The binder covered a helical face of a YlbF family regulator from Clostridia, where exposed aromatic and aliphatic side chains lie among asparagines and charged residues. All structures and outcomes here were computed by prediction, and none was measured in an assay.

Target: MAKDAITMFKEAAAQLQREEAYLALEGTRKKNDEDEALQQLIGDFNLARIDLNSELSKSADKDQDKVNELNVKVNQLYNDIMANQSMAAYNEAKAELESVMNYVNAIINTAVNGGDPMTVEEPQQGGCSGSCASCSGCH

Starting binder: GPETLEEIKEEVKKAKSAEDALEVMQKLFTYFDEQGKKQGDPTKLSSGLEYAFLEMFSKLQKVIERNQ

The two are predicted to dock like this:
Amino acid sequence: MAKDAITMFKEAAAQLQREEAYLALEGTRKKNDEDEALQQLIGDFNLARIDLNSELSKSADKDQDKVNELNVKVNQLYNDIMANQSMAAYNEAKAELESVMNYVNAIINTAVNGGDPMTVEEPQQGGCSGSCASCSGCH
Amino acid sequence: GPETLEEIKEEVKKAKSAEDALEVMQKLFTYFDEQGKKQGDPTKLSSGLEYAFLEMFSKLQKVIERNQ
């Protein structure tokens, strides 16, 4: 009962929450929430995208100058968000945690396909071209 | 019925042309407008939804840029 696979996975997930990759990401989320300049940029971005979508949703009488202006604004605000140092740290920490999760998924997929999970080595981070159709099904 | 977050994530993965990416971008905007309204402020999403939006927006922008 206490030794079944689900219980062991819950314990492993709890251990993951105590490891550096998880704690670093959690810390960057807190810094993002405290970064007033970043939060202003995100609010401005959300306003601009809402206005853009409202204009694009018109079936007639679109103001094309307004659409062009809002599209430029949305893209500039997005670039400003991604250039923010708090946000950059978050993206770096997220990529590190994603690498850990890819490894976990490889271990589990090896086991369910009859392989030896103890032999699994860490997958190459970023090697998936973004067109990996099996990411939802992870091997 | 309204699209789920998982359905939109799948459409983002499948978008390979600039035309596809622009179509999915409008669906992305609409979905997140609806989520913002449900949370009481359409300009403020929960942190999880905001990060998911930015990630999908980035992927679609890369498809558009690569194909223009």

The minibinder, 68 residues long, met this face with its second and third helices and the loop between them. Each mutant was built on, and compared with, the best design so far, the incumbent.

## Mutant 1

K13->Q changed a binder residue with no steady target contact, and F29->W enlarged a ring lying against target R49, L52 and N53. Predicted binding was weaker. The tryptophan reached L56 but left R49, and binder T30 lost its hydrogen bond to target N53, so the bigger ring probably fitted less well.

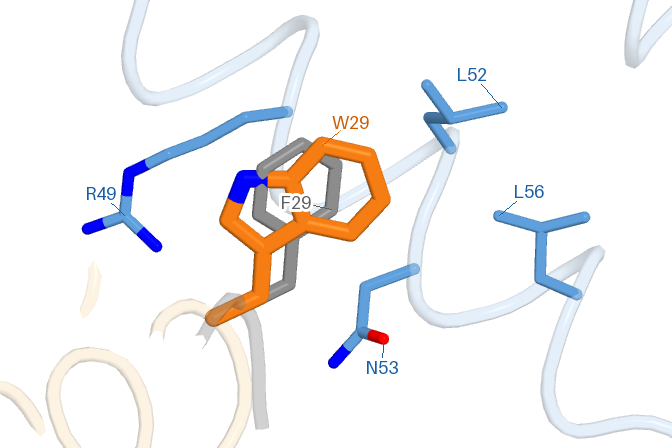
F29->W beside target R49, L52, N53 and L56, with the old side chain gray, the new one orange and target residues blue. Throughout, dashed lines are the polar contacts of just the one model drawn; the description keeps to bonds found in a majority of the models.

## Mutant 2

F29->N came with L54->F, at a leucine nestled among target F45, Y78, I81 and M82. The predicted loss was large. The asparagine hydrogen-bonded to R49 but gave up L52 and N53. The phenylalanine added M87, while binder S58 stopped packing against target Y78. Lost nonpolar cover at 29 or crowding at 54 could be responsible.

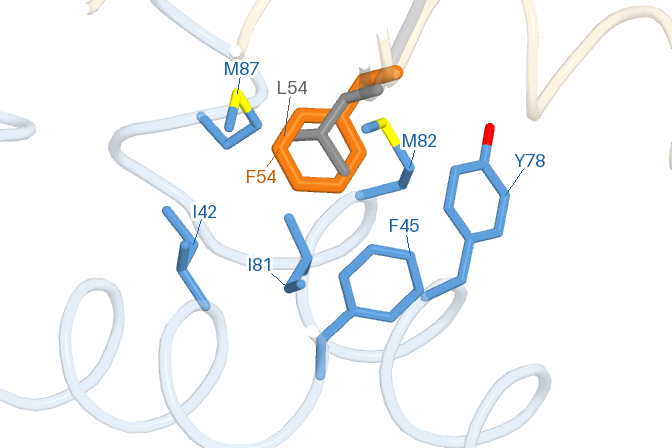
L54->F among target F45, Y78, I81, M82 and M87.

## Mutant 3

F29->E replaced the same ring, and D33->Y removed a salt bridge to target R49 and a hydrogen bond to N53. S47->D changed a serine grazing target D33, while Y51->F took the hydroxyl from a tyrosine bonded to target N32 and resting on R29, M87 and Y90. Predicted binding was far weaker, with no reliable placement of the binder. An acid beside target D33 may have been repelled, but the replacements cannot be separated.

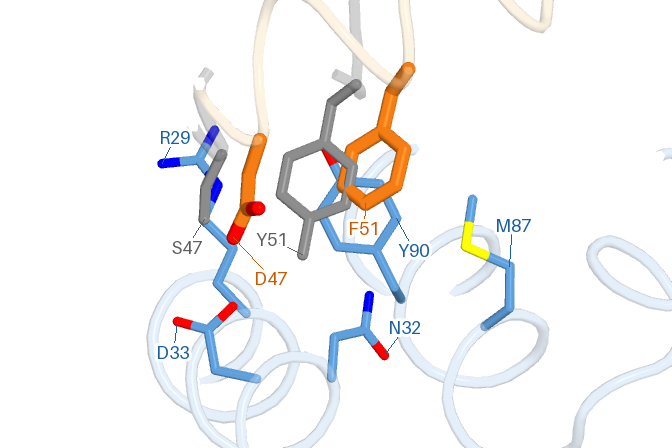
Y51->F and S47->D near target R29, N32, D33, M87 and Y90.

## Mutant 4

D33->N neutralized the partner of target R49, and E50->D shortened a side chain touching target I42 and N46. F57->A removed a ring set against target F45, V74 and Y78, and Q61->E changed a hydrogen-bond partner of target N75. A large predicted loss followed, and the binder shifted. Binder N33 still bonded to R49, D50 kept its partners and E61 bonded to Y78, but A57 only brushed Y78. The missing ring seemed the likeliest cause.

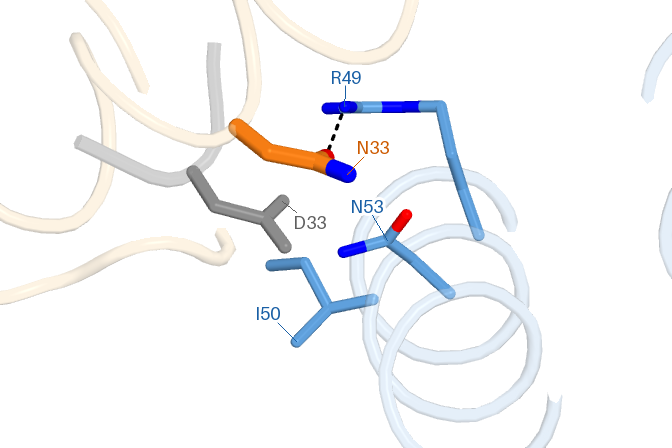
D33->N with target R49, I50 and N53.

## Mutant 5

Q26->V replaced a glutamine skimming target N53 and L56, and D33->N again removed the salt bridge. F53->M changed a ring against target F45 and R49, while F57->Y added a hydroxyl to the ring beside F45, V74 and Y78. Predicted binding was stronger, and this mutant became the incumbent.

Binder V26 settled against target L56, N33 hydrogen-bonded to R49, and M53 kept the old ring's partners. Y57 kept its packing and bonded to target N75, taking over from binder Q61. Nonpolar contact at 26 and a ring able to hydrogen-bond at 57 both plausibly helped, though neither was tested alone.

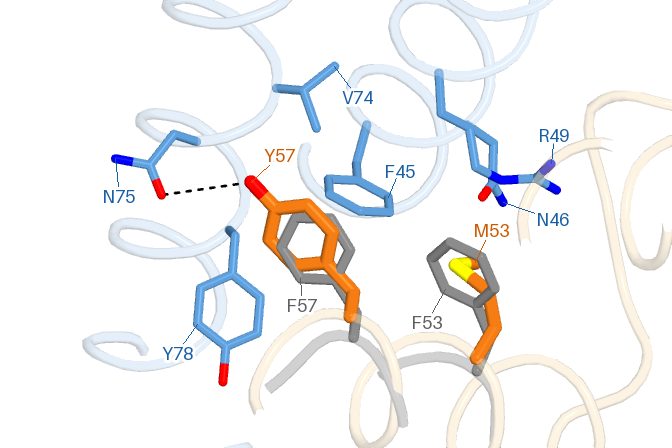
F57->Y and F53->M with target F45, R49, V74, N75 and Y78.

## Mutant 6

L45->I altered a loop residue just reaching target R49, and Y51->F removed the hydroxyl bonded to target N32. L54->G deleted the side chain among target F45, Y78, I81 and M82, and E55->N removed a salt bridge to target K94. Predicted binding fell steeply, and the binder sat in a different pose. I45 leaned on R49, but the other new residues made no lasting contact. Glycine both empties a hydrophobic site and destabilizes helices, making it a natural suspect.

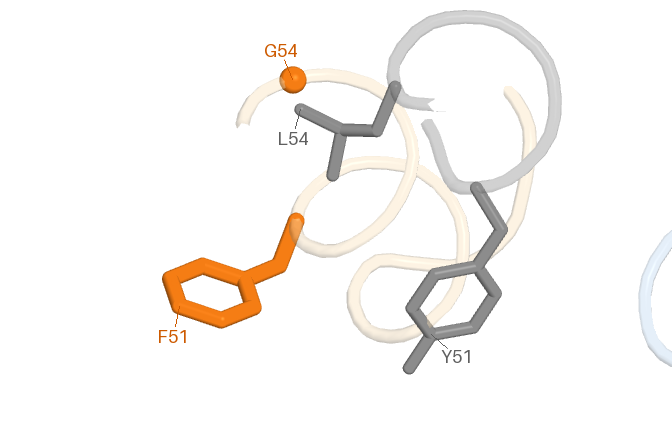
L54->G and Y51->F, with the old binder laid onto the new pose and no target residue near enough to draw.

## Mutant 7

F29->M changed the ring against target R49 and N53, and E50->R reversed the charge beside target I42 and N46. M53->Y and L54->N replaced neighbors that both touched target F45. The result was a large predicted loss without a dependable pose. A polar amide at 54 probably suited its hydrophobic surroundings poorly, though any of the others may have contributed.

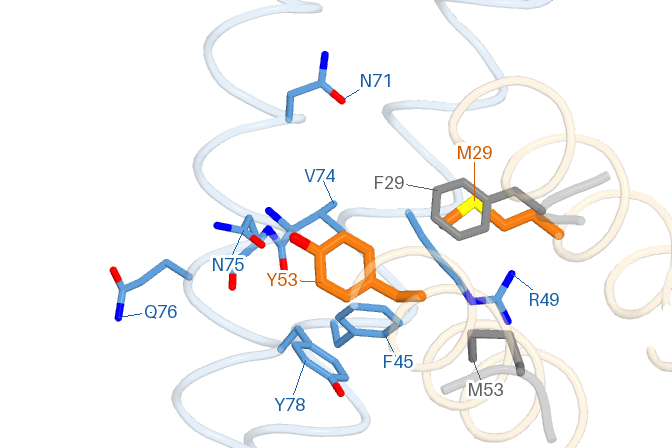
M53->Y and F29->M, laid onto the incumbent's pose, with target F45, R49, V74 and Y78.

## Mutant 8

E55->D shortened the acid paired with target K94 and lying near the like charge of E98. E65->P replaced a residue at the fringe of target N75. Predicted binding was essentially unchanged, and the incumbent stayed. D55 only grazed K94, P65 made no steady contact, and binder Y57 and Q61 lost touch with N75. These polar contacts apparently contributed little, or their loss was offset by easing the repulsion from E98.

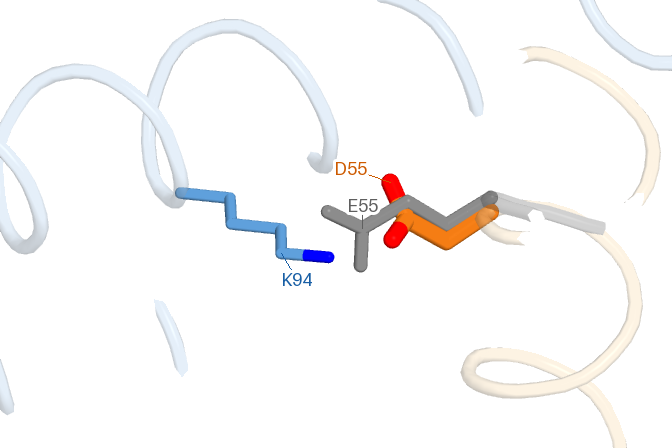
E55->D beside target K94.

## Mutant 9

F29->W again enlarged the ring by target R49 and N53, while Y57->M replaced the tyrosine touching target F45, V74, Y78 and N75. Predicted binding was much weaker. W29 now met R49, L52 and V74, and M57 kept only F45 and Y78. Binder V26 also lost target L56, and L54 lost I81. The drop exceeded that of the earlier tryptophan mutant, suggesting that methionine substituted poorly for the ring, although the backgrounds differed.

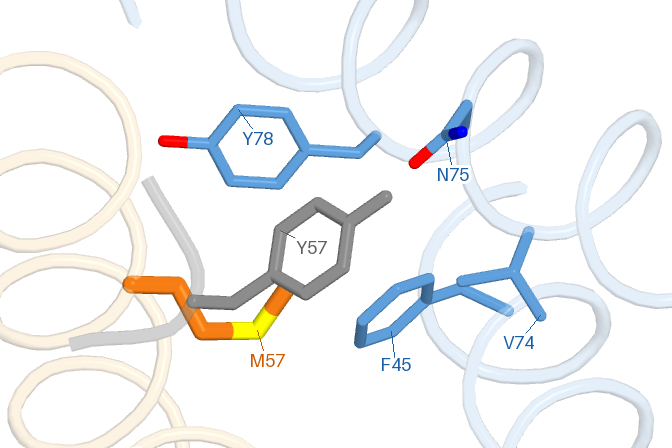
Y57->M with target F45, V74, N75 and Y78.

## Mutant 10

P42->I changed a loop proline lightly touching target R49 and I50, and Y57->S cut back the tyrosine against target F45, V74 and Y78. This brought a large predicted loss, and the binder could not be placed with confidence. Serine keeps a hydroxyl but is too short to cover that patch, and losing proline may also have loosened the loop.

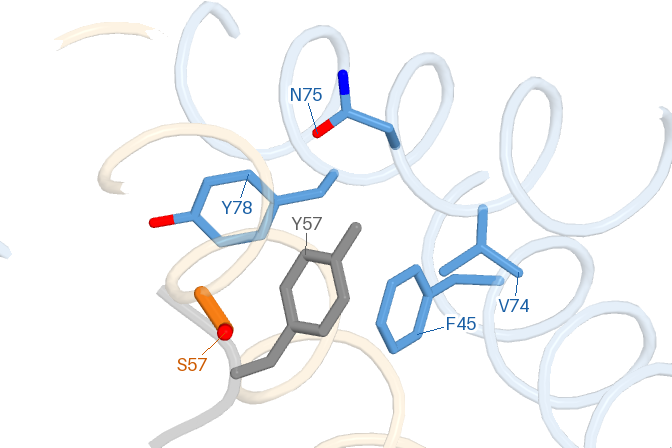
Y57->S, laid onto the incumbent's pose, with target F45, V74, N75 and Y78.

## Mutant 11

V26->L enlarged the residue against target L56, and L45->F the one skimming target R49. Y51->R and Y57->L replaced the tyrosines resting on target M87 and Y90 and on F45, V74 and Y78, respectively. Predicted binding dropped sharply, leaving the pose uncertain. Removing both aromatic faces was a plausible cause.

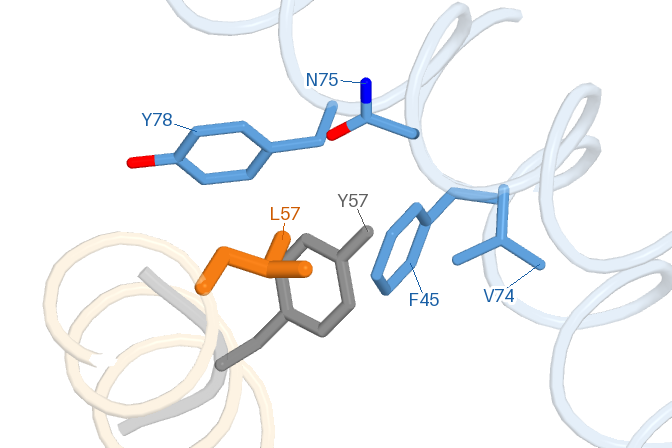
Y57->L, laid onto the incumbent's pose, with target F45, V74, N75 and Y78.

## Mutant 12

T43->M replaced a loop residue that lay against target L47 and bonded through its backbone to N46. L45->D put an acid where leucine had brushed target R49. The predicted loss was again large. The binder shifted, and neither new residue held a contact, so no salt bridge to R49 formed. The replacements may have disturbed the loop's shape.

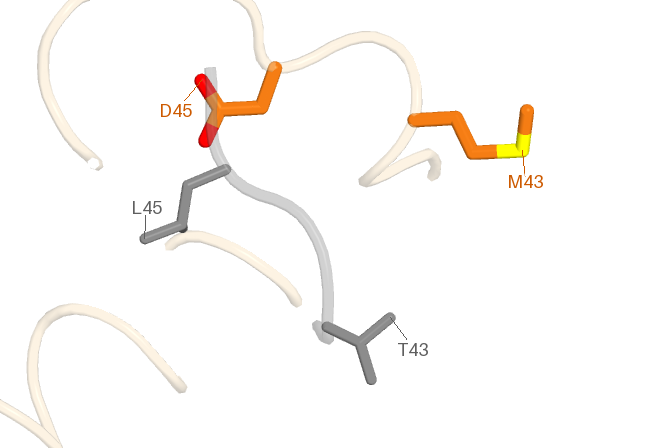
T43->M and L45->D, with the old binder laid onto the new pose and no target residue near enough to draw.

## Mutant 13

In the loop, P42->N changed the proline near target R49 and I50, and K44->A a lysine with no steady partner. Q61->R and E65->Q changed residues that rested against and grazed target N75, respectively. Predicted binding was far weaker, and no trustworthy pose emerged. Such modest contacts do not explain the result, although the proline may have braced the loop.

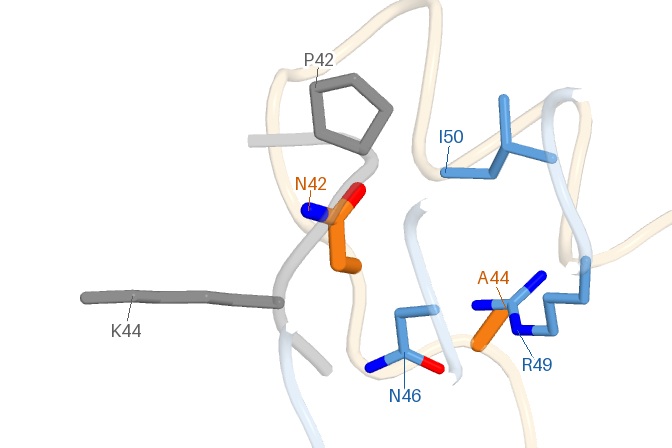
P42->N and K44->A, laid onto the incumbent's pose, with target N46, R49 and I50.

## Mutant 14

M56->L changed a binder residue with no steady target contact, and E65->F replaced the glutamate at the edge of target N75. This was a predicted gain, and the mutant became the incumbent. F65 lay against target N71 and N75, binder Q61 moved from N75 to Y78, and binder L56 remained out of contact. The ring probably extended the covered surface, since flat amides can stack against aromatics, but the leucine may have helped within the binder.

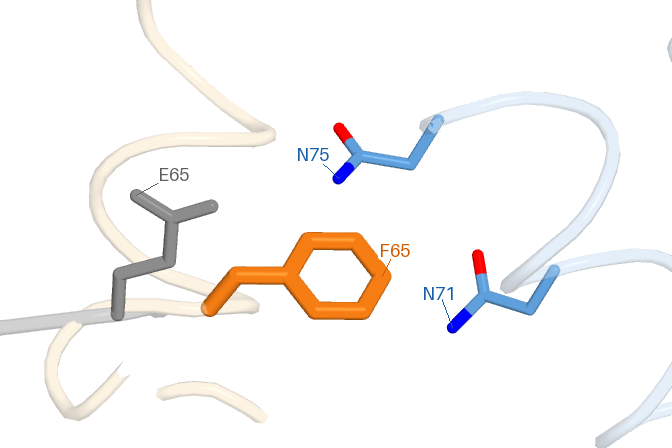
E65->F beside target N71 and N75.

## Mutant 15

E55->I removed the salt bridge to target K94, and Y57->A stripped the ring from target F45, V74, Y78 and N75. Predicted binding weakened greatly, with no credible placement. Loosening the K94 contact had been tolerated before, whereas every mutant lacking a ring at 57 had fared badly, which pointed toward the alanine.

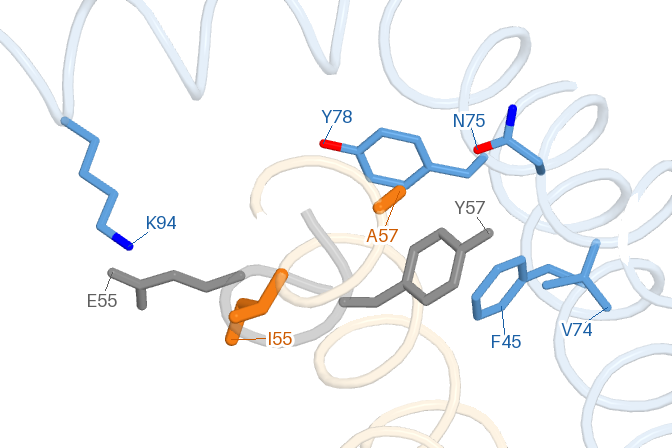
Y57->A and E55->I, laid onto the incumbent's pose, with target F45, V74, N75, Y78 and K94.

## Mutant 16

E50->R reversed the charge beside target I42 and N46, and Y51->M replaced the tyrosine touching target N32, M87 and Y90. A large predicted loss resulted. Binder R50 formed a salt bridge with target D33 and a hydrogen bond to Q39, but let go of N46. M51 kept M87 and Y90 and lost N32. The new polar contacts apparently could not make up for the original bonds or the ring.

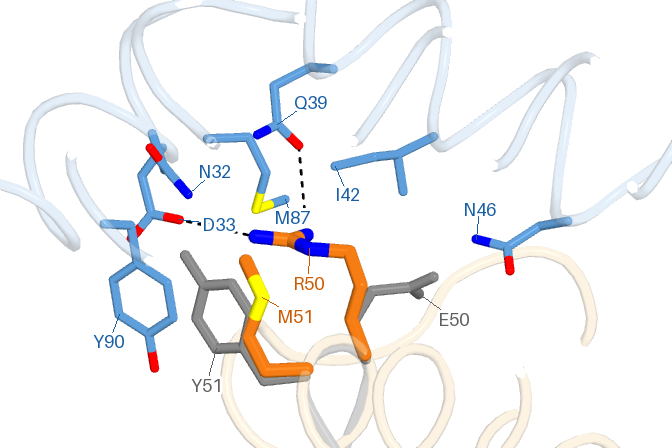
Y51->M and E50->R with target N32, D33, Q39, I42, N46, M87 and Y90.

## Mutant 17

M25->I changed the residue against target L52, and N33->T the partner of target R49. T43->D put a charge beside target L47 and I50, and F65->E took the ring off N71 and N75. Predicted binding was much weaker, and the pose was unresolved. Glutamate at 65 had been compatible with a defined pose earlier, so the acid against nonpolar residues, or the two β-branched residues in the helix, seemed more likely causes.

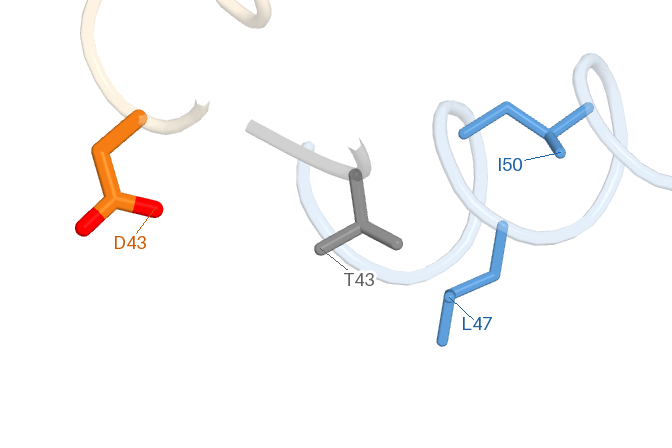
T43->D, laid onto the incumbent's pose, with target L47 and I50.

## Mutant 18

V26->R replaced the valine against target L56, and K37->E a residue with no steady contact. S47->R changed a serine now hydrogen-bonded to target D33, and E55->D shortened the partner of K94. There was no clear predicted change, so the incumbent stood. Binder R26 still lay against L56, presumably through its aliphatic stem, and D55 kept the salt bridge. Binder R47 paired with target D33 but also approached the positive R29, so attraction and repulsion may have cancelled.

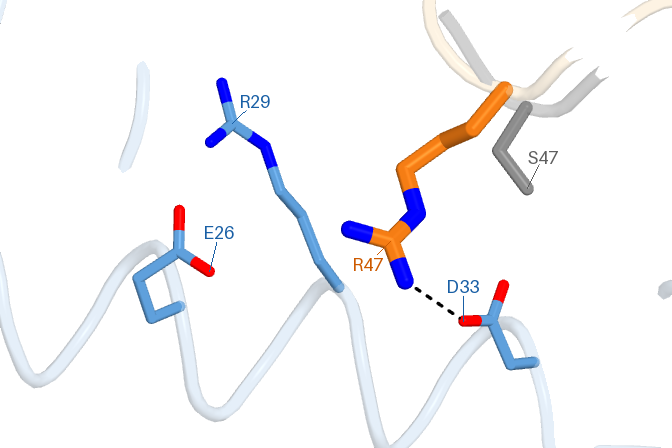
S47->R with target E26, R29 and D33.

## The resulting design

The best design overall was mutant 14, carrying Q26->V, D33->N, F53->M, M56->L, F57->Y and E65->F. Its interface was modelled with confidence, and its predicted binding was stronger than that of the starting binder.

Final binder: GPETLEEIKEEVKKAKSAEDALEVMVKLFTYFNEQGKKQGDPTKLSSGLEYAMLELYSKLQKVIFRNQ

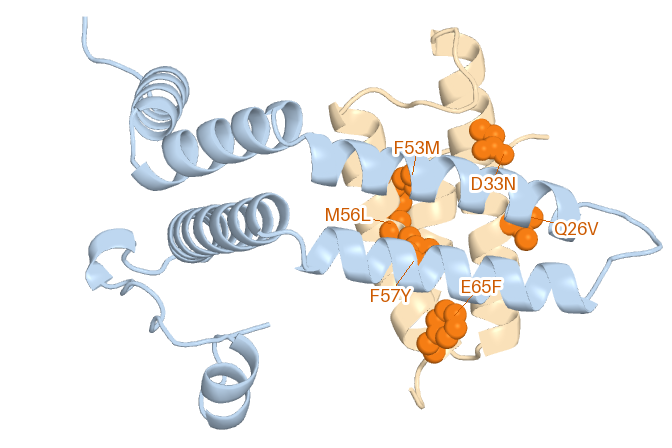
The final complex, with the target pale blue, the binder pale orange and side chains differing from the start as orange spheres.

## What this target wants

The predictions favor hydrophobic cover of target F45, V74, Y78 and I81, supplied by binder M53, L54 and an aromatic ring at 57, with tyrosine in the best design. They also favor phenylalanine at binder 29 against target R49 and N53, tyrosine at 51 spanning target N32, M87 and Y90, and glutamate at 50 bonded to target N46. Nonpolar contact from binder 26 to target L56, and a ring at 65 against target N71 and N75, accompanied the predicted gains.

Salt bridges appeared less important. A neutral asparagine at binder 33 sufficed for target R49, either acid served at 55, and new pairings with target D33 came with no predicted gain. Since every mutant combined replacements, these preferences are inferences. The predictions argue against losing the ring at binder 57, replacing F29, Y51 or L54, reversing the charge at 50, and reworking the loop around P42 and T43.